Sequence changes in a minibinder against a phage tail fibre domain

The target was a bacterial phage tail fibre protein N-terminal domain-containing protein.

Target sequence: MSKSIVTTIGIRKMLEARAGIAPLPCITGFAFGDGAVSDGIIRMPDPDEPYLRNELYRQKIDGFQIMSDTCIRYTCTLAKGTLKGIQINEMALYDADGDLVAIKSFMDKGKDEDIEMAFEIDDIFYKEGSVDG

Starting binder sequence: DEEDEEDENAPYRLRVRIRWRRPRDGREYDLEIDENNEDEYEALYREFLAGGASSPRVRVRAR

Here is the predicted structure of the unmutated complex.
Amino acid sequence: MSKSIVTTIGIRKMLEARAGIAPLPCITGFAFGDGAVSDGIIRMPDPDEPYLRNELYRQKIDGFQIMSDTCIRYTCTLAKGTLKGIQINEMALYDADGDLVAIKSFMDKGKDEDIEMAFEIDDIFYKEGSVDG
Amino acid sequence: DEEDEEDENAPYRLRVRIRWRRPRDGREYDLEIDENNEDEYEALYREFLAGGASSPRVRVRAR
């Protein structure tokens, strides 16, 4: 089962932006790693670490698309030679300060063929799903 | 106001989608990774590893 979190620094930056303390840095790119799966078990992302569990690569987004009031889609295409032979199982959004602001861990997806892969990350804030109280 | 049986405290989600095209034959693959349906997409990915050519199930739509 995949796991998604907002990092501690990501939360702080959003709160500070609402309070008028500092502007919210823009999402800049994706981080990729292969450290989230151990013995077939997806490990919970660590909200306090500055890097993925085994961060291997970062790449700037190709662009973004507004999908709804609560969802923005970011895209990034990894070229044929990039991360060849790696079992990608963790990804994150990083911002203009270089900070990881959201992390997702998932079961291994290998880039071990001579292919380019287009990655999309939907950054989704649900309307509380009716959690109240 | 309705009560929610959902026990997660973070109404936040990243949904990852991975798309690729095999250059040799132009075949497209589209895999979506979501907390709610991960088992379904995991099975599709294993089918891709096993040869991939004849997906027996609904392919994940691109949009």

All structures and effects of sequence changes were computed predictions, not measurements.

1. R13L and I18T, in the binder's first strand, were computed to be neutral, and the starting design remained the baseline. L13 kept the backbone hydrogen bond to target I124 but lost arginine's bond to Y126. T18 gave up packing against target K109 and M117 and bonded to the A118 backbone, perhaps compensating as the binder shifted.

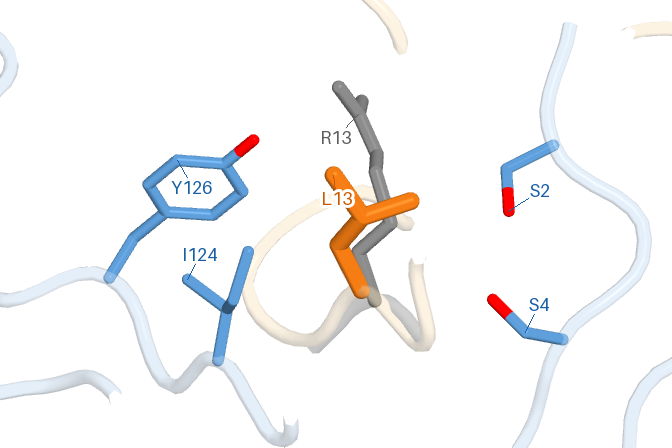
R13L near target I124 and Y126, with the old side chain gray, the new one orange and target residues blue. In every panel, a dashed line is a polar contact in that particular model; the text follows the consensus of the predictions, so the two can differ.

2. L14E and R19P, in the same strand, brought a large predicted loss. L14 had lain against target A102, I103 and I121, while R19 had bonded to the target's A118 backbone. The mutant could not be placed reliably. Burying a charge could be responsible, as could proline's lack of an amide hydrogen for strand pairing.

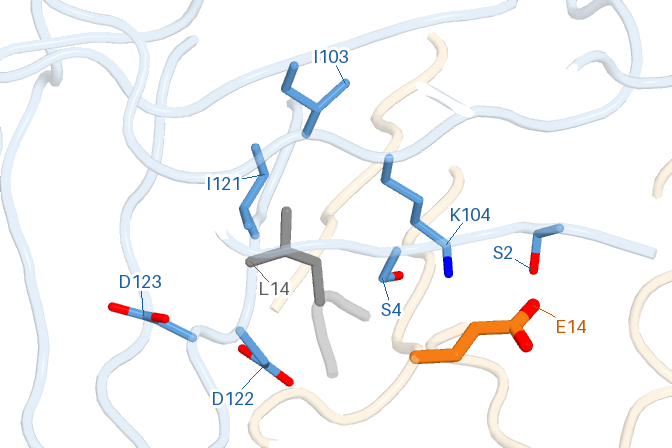
L14E laid onto the earlier pose, near target I103, K104 and I121.

3. Loop replacement D4Q, with Y12I, L14H and W20I in the first strand, left the modelled interface about level. In a shifted pose, I12 still met target V6 and F125, while H14 supplied a hydrogen bond to target D123, possibly replacing tyrosine's. I20 preserved tryptophan's contacts, and position 4 stayed unengaged. None was kept.

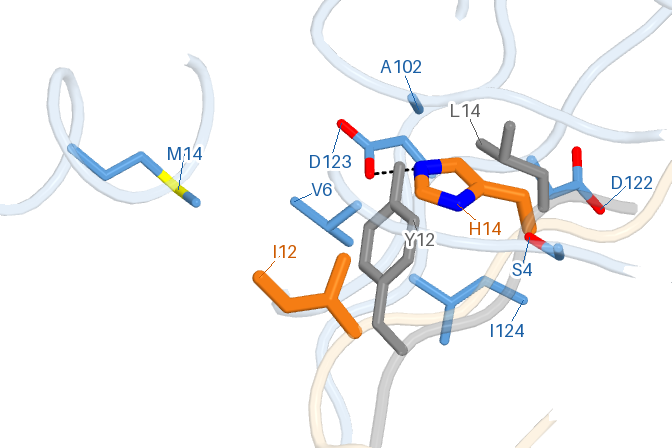
L14H and Y12I near target V6, A102 and D123.

4. With E8P in the opening loop and W20L in the first strand, the modelled interface improved, making this the baseline. P8 had no lasting partner, and L20 kept target M117 while releasing I115. Binder R22 and P23 gained contacts with target D114 and E116, respectively. A smaller side chain may have let the strand settle, but neither replacement was tested alone.

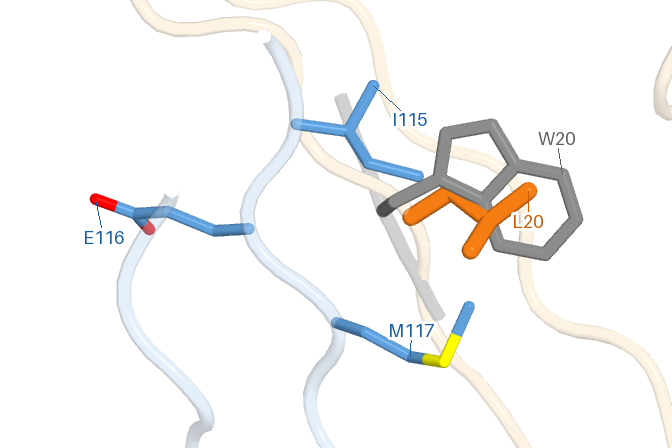
W20L beside target I115, E116 and M117.

5. I18R and I33Q, in the first and second strands, underperformed in silico and were dropped. I18 had contacted target K109, M117 and F119, and I33 target F106 and K109. No dependable arrangement emerged, but polar groups plausibly suited this largely nonpolar patch poorly, especially arginine beside a lysine.

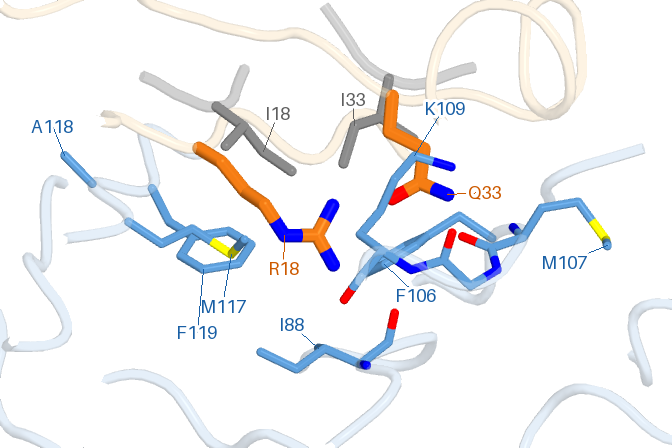
I18R and I33Q laid onto the earlier pose, near target F106, K109 and F119.

6. The strand replacements R21A and I33N were computed to be strongly unfavorable. The mutant's placement was uncertain. Alanine could not reproduce R21's salt bridge to target E116, and asparagine was a polar substitute beside target F106, so either might have contributed.

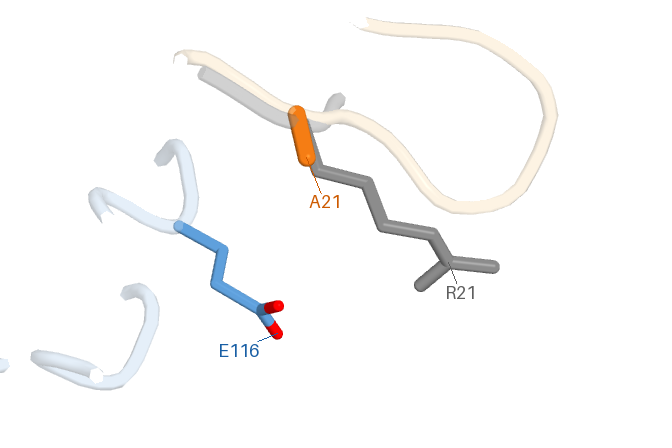
R21A beside target E116.

7. R19K in the first strand and F48D in the helix gave a predicted loss. K19 preserved both the backbone bond to target A118 and the salt bridge to E120. D48 lost phenylalanine's packing against target I115, and binder Y45 lost its bond to target G110, making the helix replacement the likelier cause.

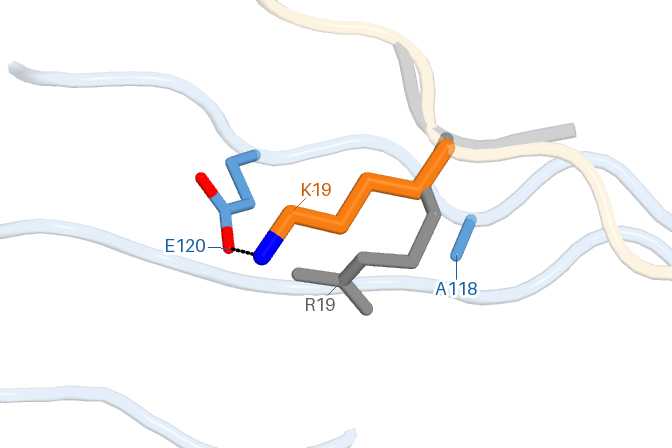
R19K beside target A118 and E120.

8. The mutant with E42P in the helix and G52R in a loop outperformed the baseline in silico and replaced it. Neither position steadily touched the target before or after, suggesting an indirect effect. Binder E6 gained hydrogen bonds to target S4 and a salt bridge to K104, although other contacts lapsed, including that of binder I33 with target F106.

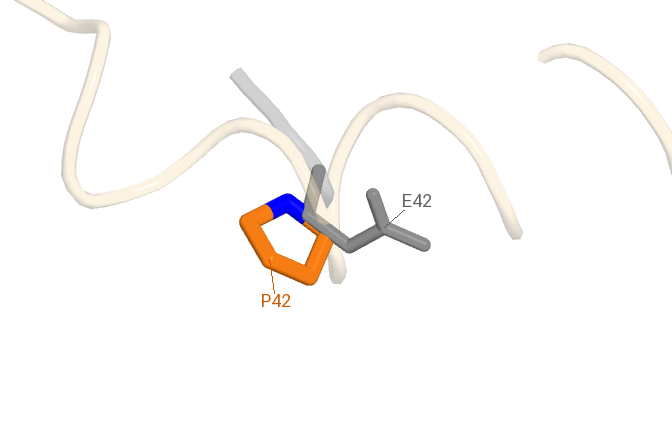
E42P, with no target residue close enough to draw.

9. R22K and R24A, at the end of the first strand, made no appreciable predicted difference and were set aside. K22 exchanged packing against target D114 and I115 for a salt bridge to E113, apparently an even trade. Position 24 had no persistent partner in either form.

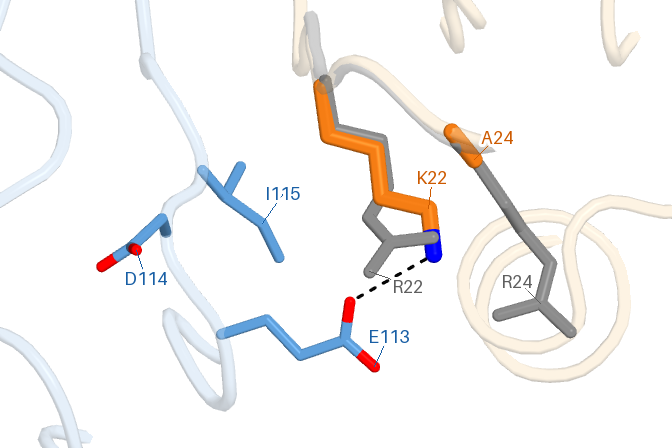
R22K and R24A near target E113, D114 and I115.

10. The loop replacement E3W and the strand replacement I18F made the modelled interface deteriorate. Position 3 only grazed the target either way. F18 retained target K109 and F119 but exchanged M117 for F106, so the bulky ring may have fitted less well, although it was not tested separately.

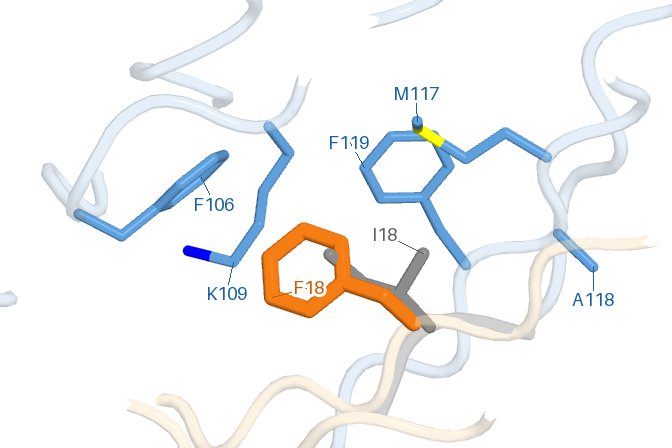
I18F among target F106, K109, M117 and F119.

11. P11L in the opening loop, with R13L and I33Q in the strands, produced a large predicted loss. Backbone bonds to target Y126 and I124 survived, but position 33 lost its marginal contact with target K109, and binder E6 let go of target S4 and K104. R13L had been tolerated in mutant 1, which pointed toward the other replacements, perhaps acting through the binder's own shape.

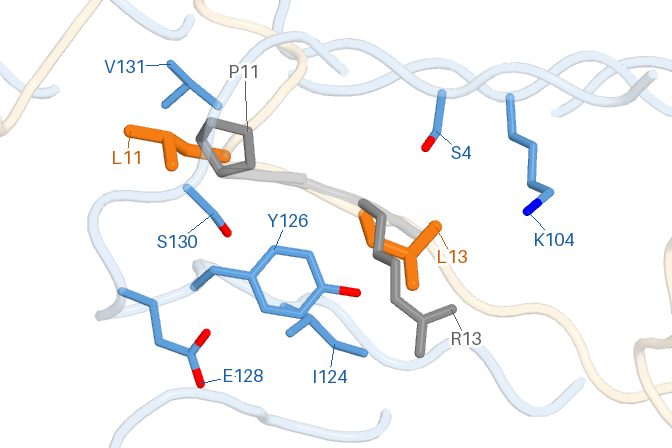
R13L and P11L near target I124 and Y126.

12. D4Y and E5L in the loop, with Y12Q and L14Y in the first strand, were computed to be unfavorable. The loop positions withdrew from target M1. Q12 still bonded to target D123 but, of tyrosine's broad packing, retained only F125. Y14 found target V6 and L93 while losing backbone bonds to S4 and K104. Thinner packing combined with those lost bonds may explain the result.

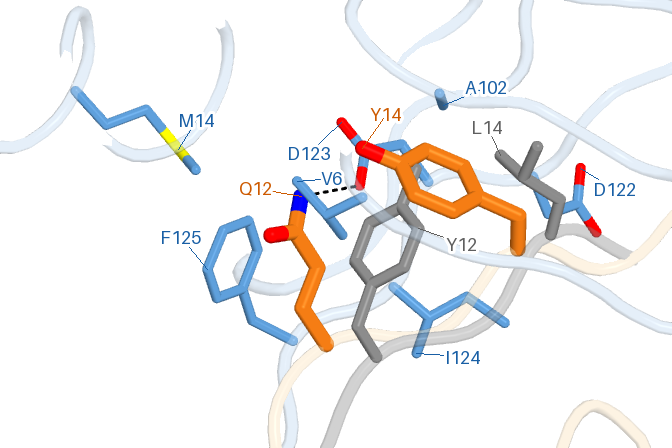
L14Y and Y12Q near target V6, A102, D123 and F125.

13. The mutant combining D4I and E6W in the loop, R13V in the first strand and E38D in the helix underperformed in silico. I4 merely brushed target M1, and W6 lacked glutamate's polar links to target S4 and K104, a plausible cost. V13 kept its backbone bond to target I124 and D38 the salt bridge to target K109, but binder Y45 lost target G110 and I115.

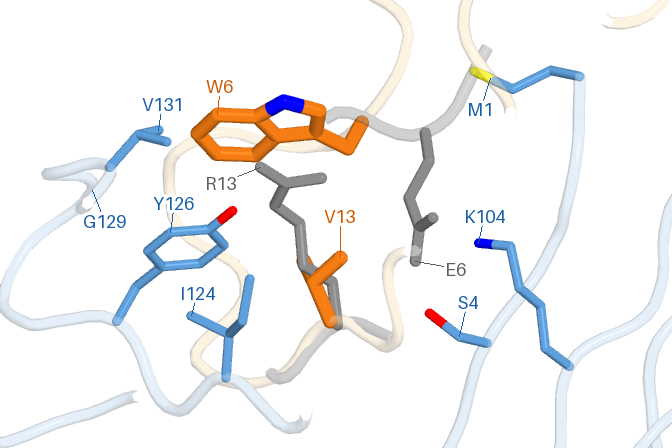
R13V and E6W near target S4, K104, I124 and Y126.

14. R21I in the first strand and Y41I in the helix led to a predicted loss. I21 maintained backbone pairing with target E116 but forfeited the salt bridge. I41, lacking a hydroxyl, lost the bond to target G110 and moved from K109 to M107. Binder E6 also disengaged, so the cause could not be singled out.

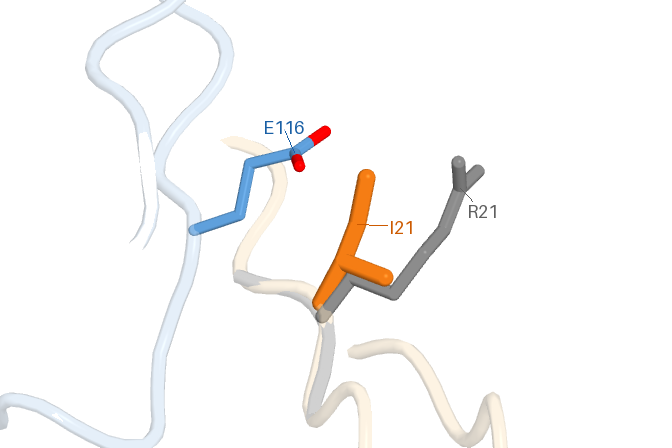
R21I beside target E116.

15. N9D in the loop, with R22K and P23E in the first strand, was computed to be favorable, and all were carried forward. K22 again bridged to target E113, while D9 and E23 only skimmed target Y126 and K80, respectively. Binder Y45 and L49 gained packing against target D112 and E113. Since R22K had brought no gain in mutant 9, the benefit may have depended on the combination.

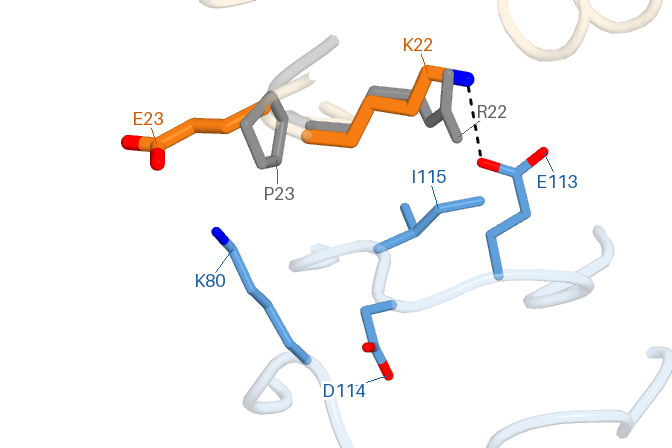
R22K and P23E near target K80, E113 and D114.

16. V16L in the first strand, D34T in a loop and E38D in the helix yielded a predicted gain and were kept. L16 retained target K104 and I121 and traded M91 for F106 and F119, while binder L20 lost target M117. T34 remained unengaged and D38 preserved the bridge to target K109. Leucine's longer reach toward the aromatic rings was the likeliest explanation, though it was not isolated.

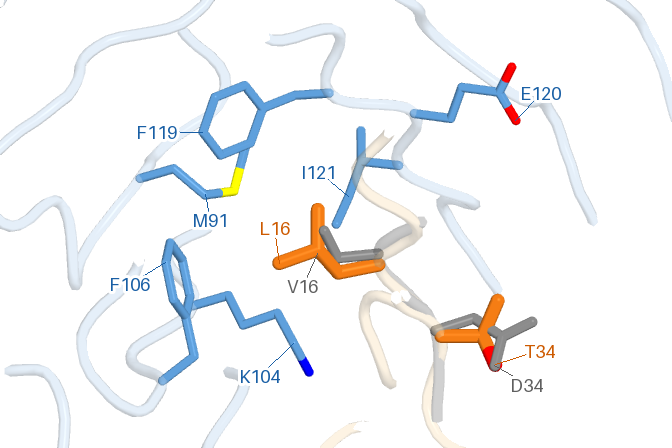
V16L and D34T with target M91, F106, F119 and I121.

Mutant 16 was the best design overall, far outperforming the start in silico with a confidently predicted interface. It carried D1S, a further loop replacement in that last mutant with no steady target contact, along with E8P, N9D, V16L, W20L, R22K, P23E, D34T, E38D, E42P and G52R.

Final binder sequence: SEEDEEDPDAPYRLRLRIRLRKERDGREYDLEITENNDDEYPALYREFLAGRASSPRVRVRAR

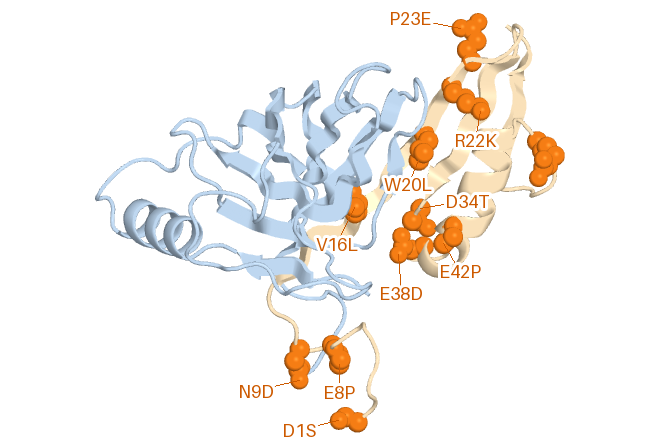
The final complex, with the target pale blue, the binder pale orange and side chains differing from the start as orange spheres.

The predictions favored a binder whose residues 11 to 21 paired, backbone to backbone, with the target from Y126 to E116. One face of this strand carried the packing: an aromatic Y12 against target V6 and F125, and medium aliphatic side chains at 14, 16, 18 and 20 along target A102, I121, F119 and I115. On the other face, binder arginines 15, 17 and 21 met target D122, E120 and E116. Around the target's K109 to I115 segment, the preferred design offered a lysine at 22, an acid at 38, hydrogen-bonding tyrosines at 41 and 45, and nonpolar residues at 48 and 49.

Since replacements came in groups, the cautions are inferences. The predictions disfavored proline within the paired strand, charge at 14, 18 or 48, large aromatic rings at 14 or 18, a polar residue at 33, and removal of the positive charge at 21.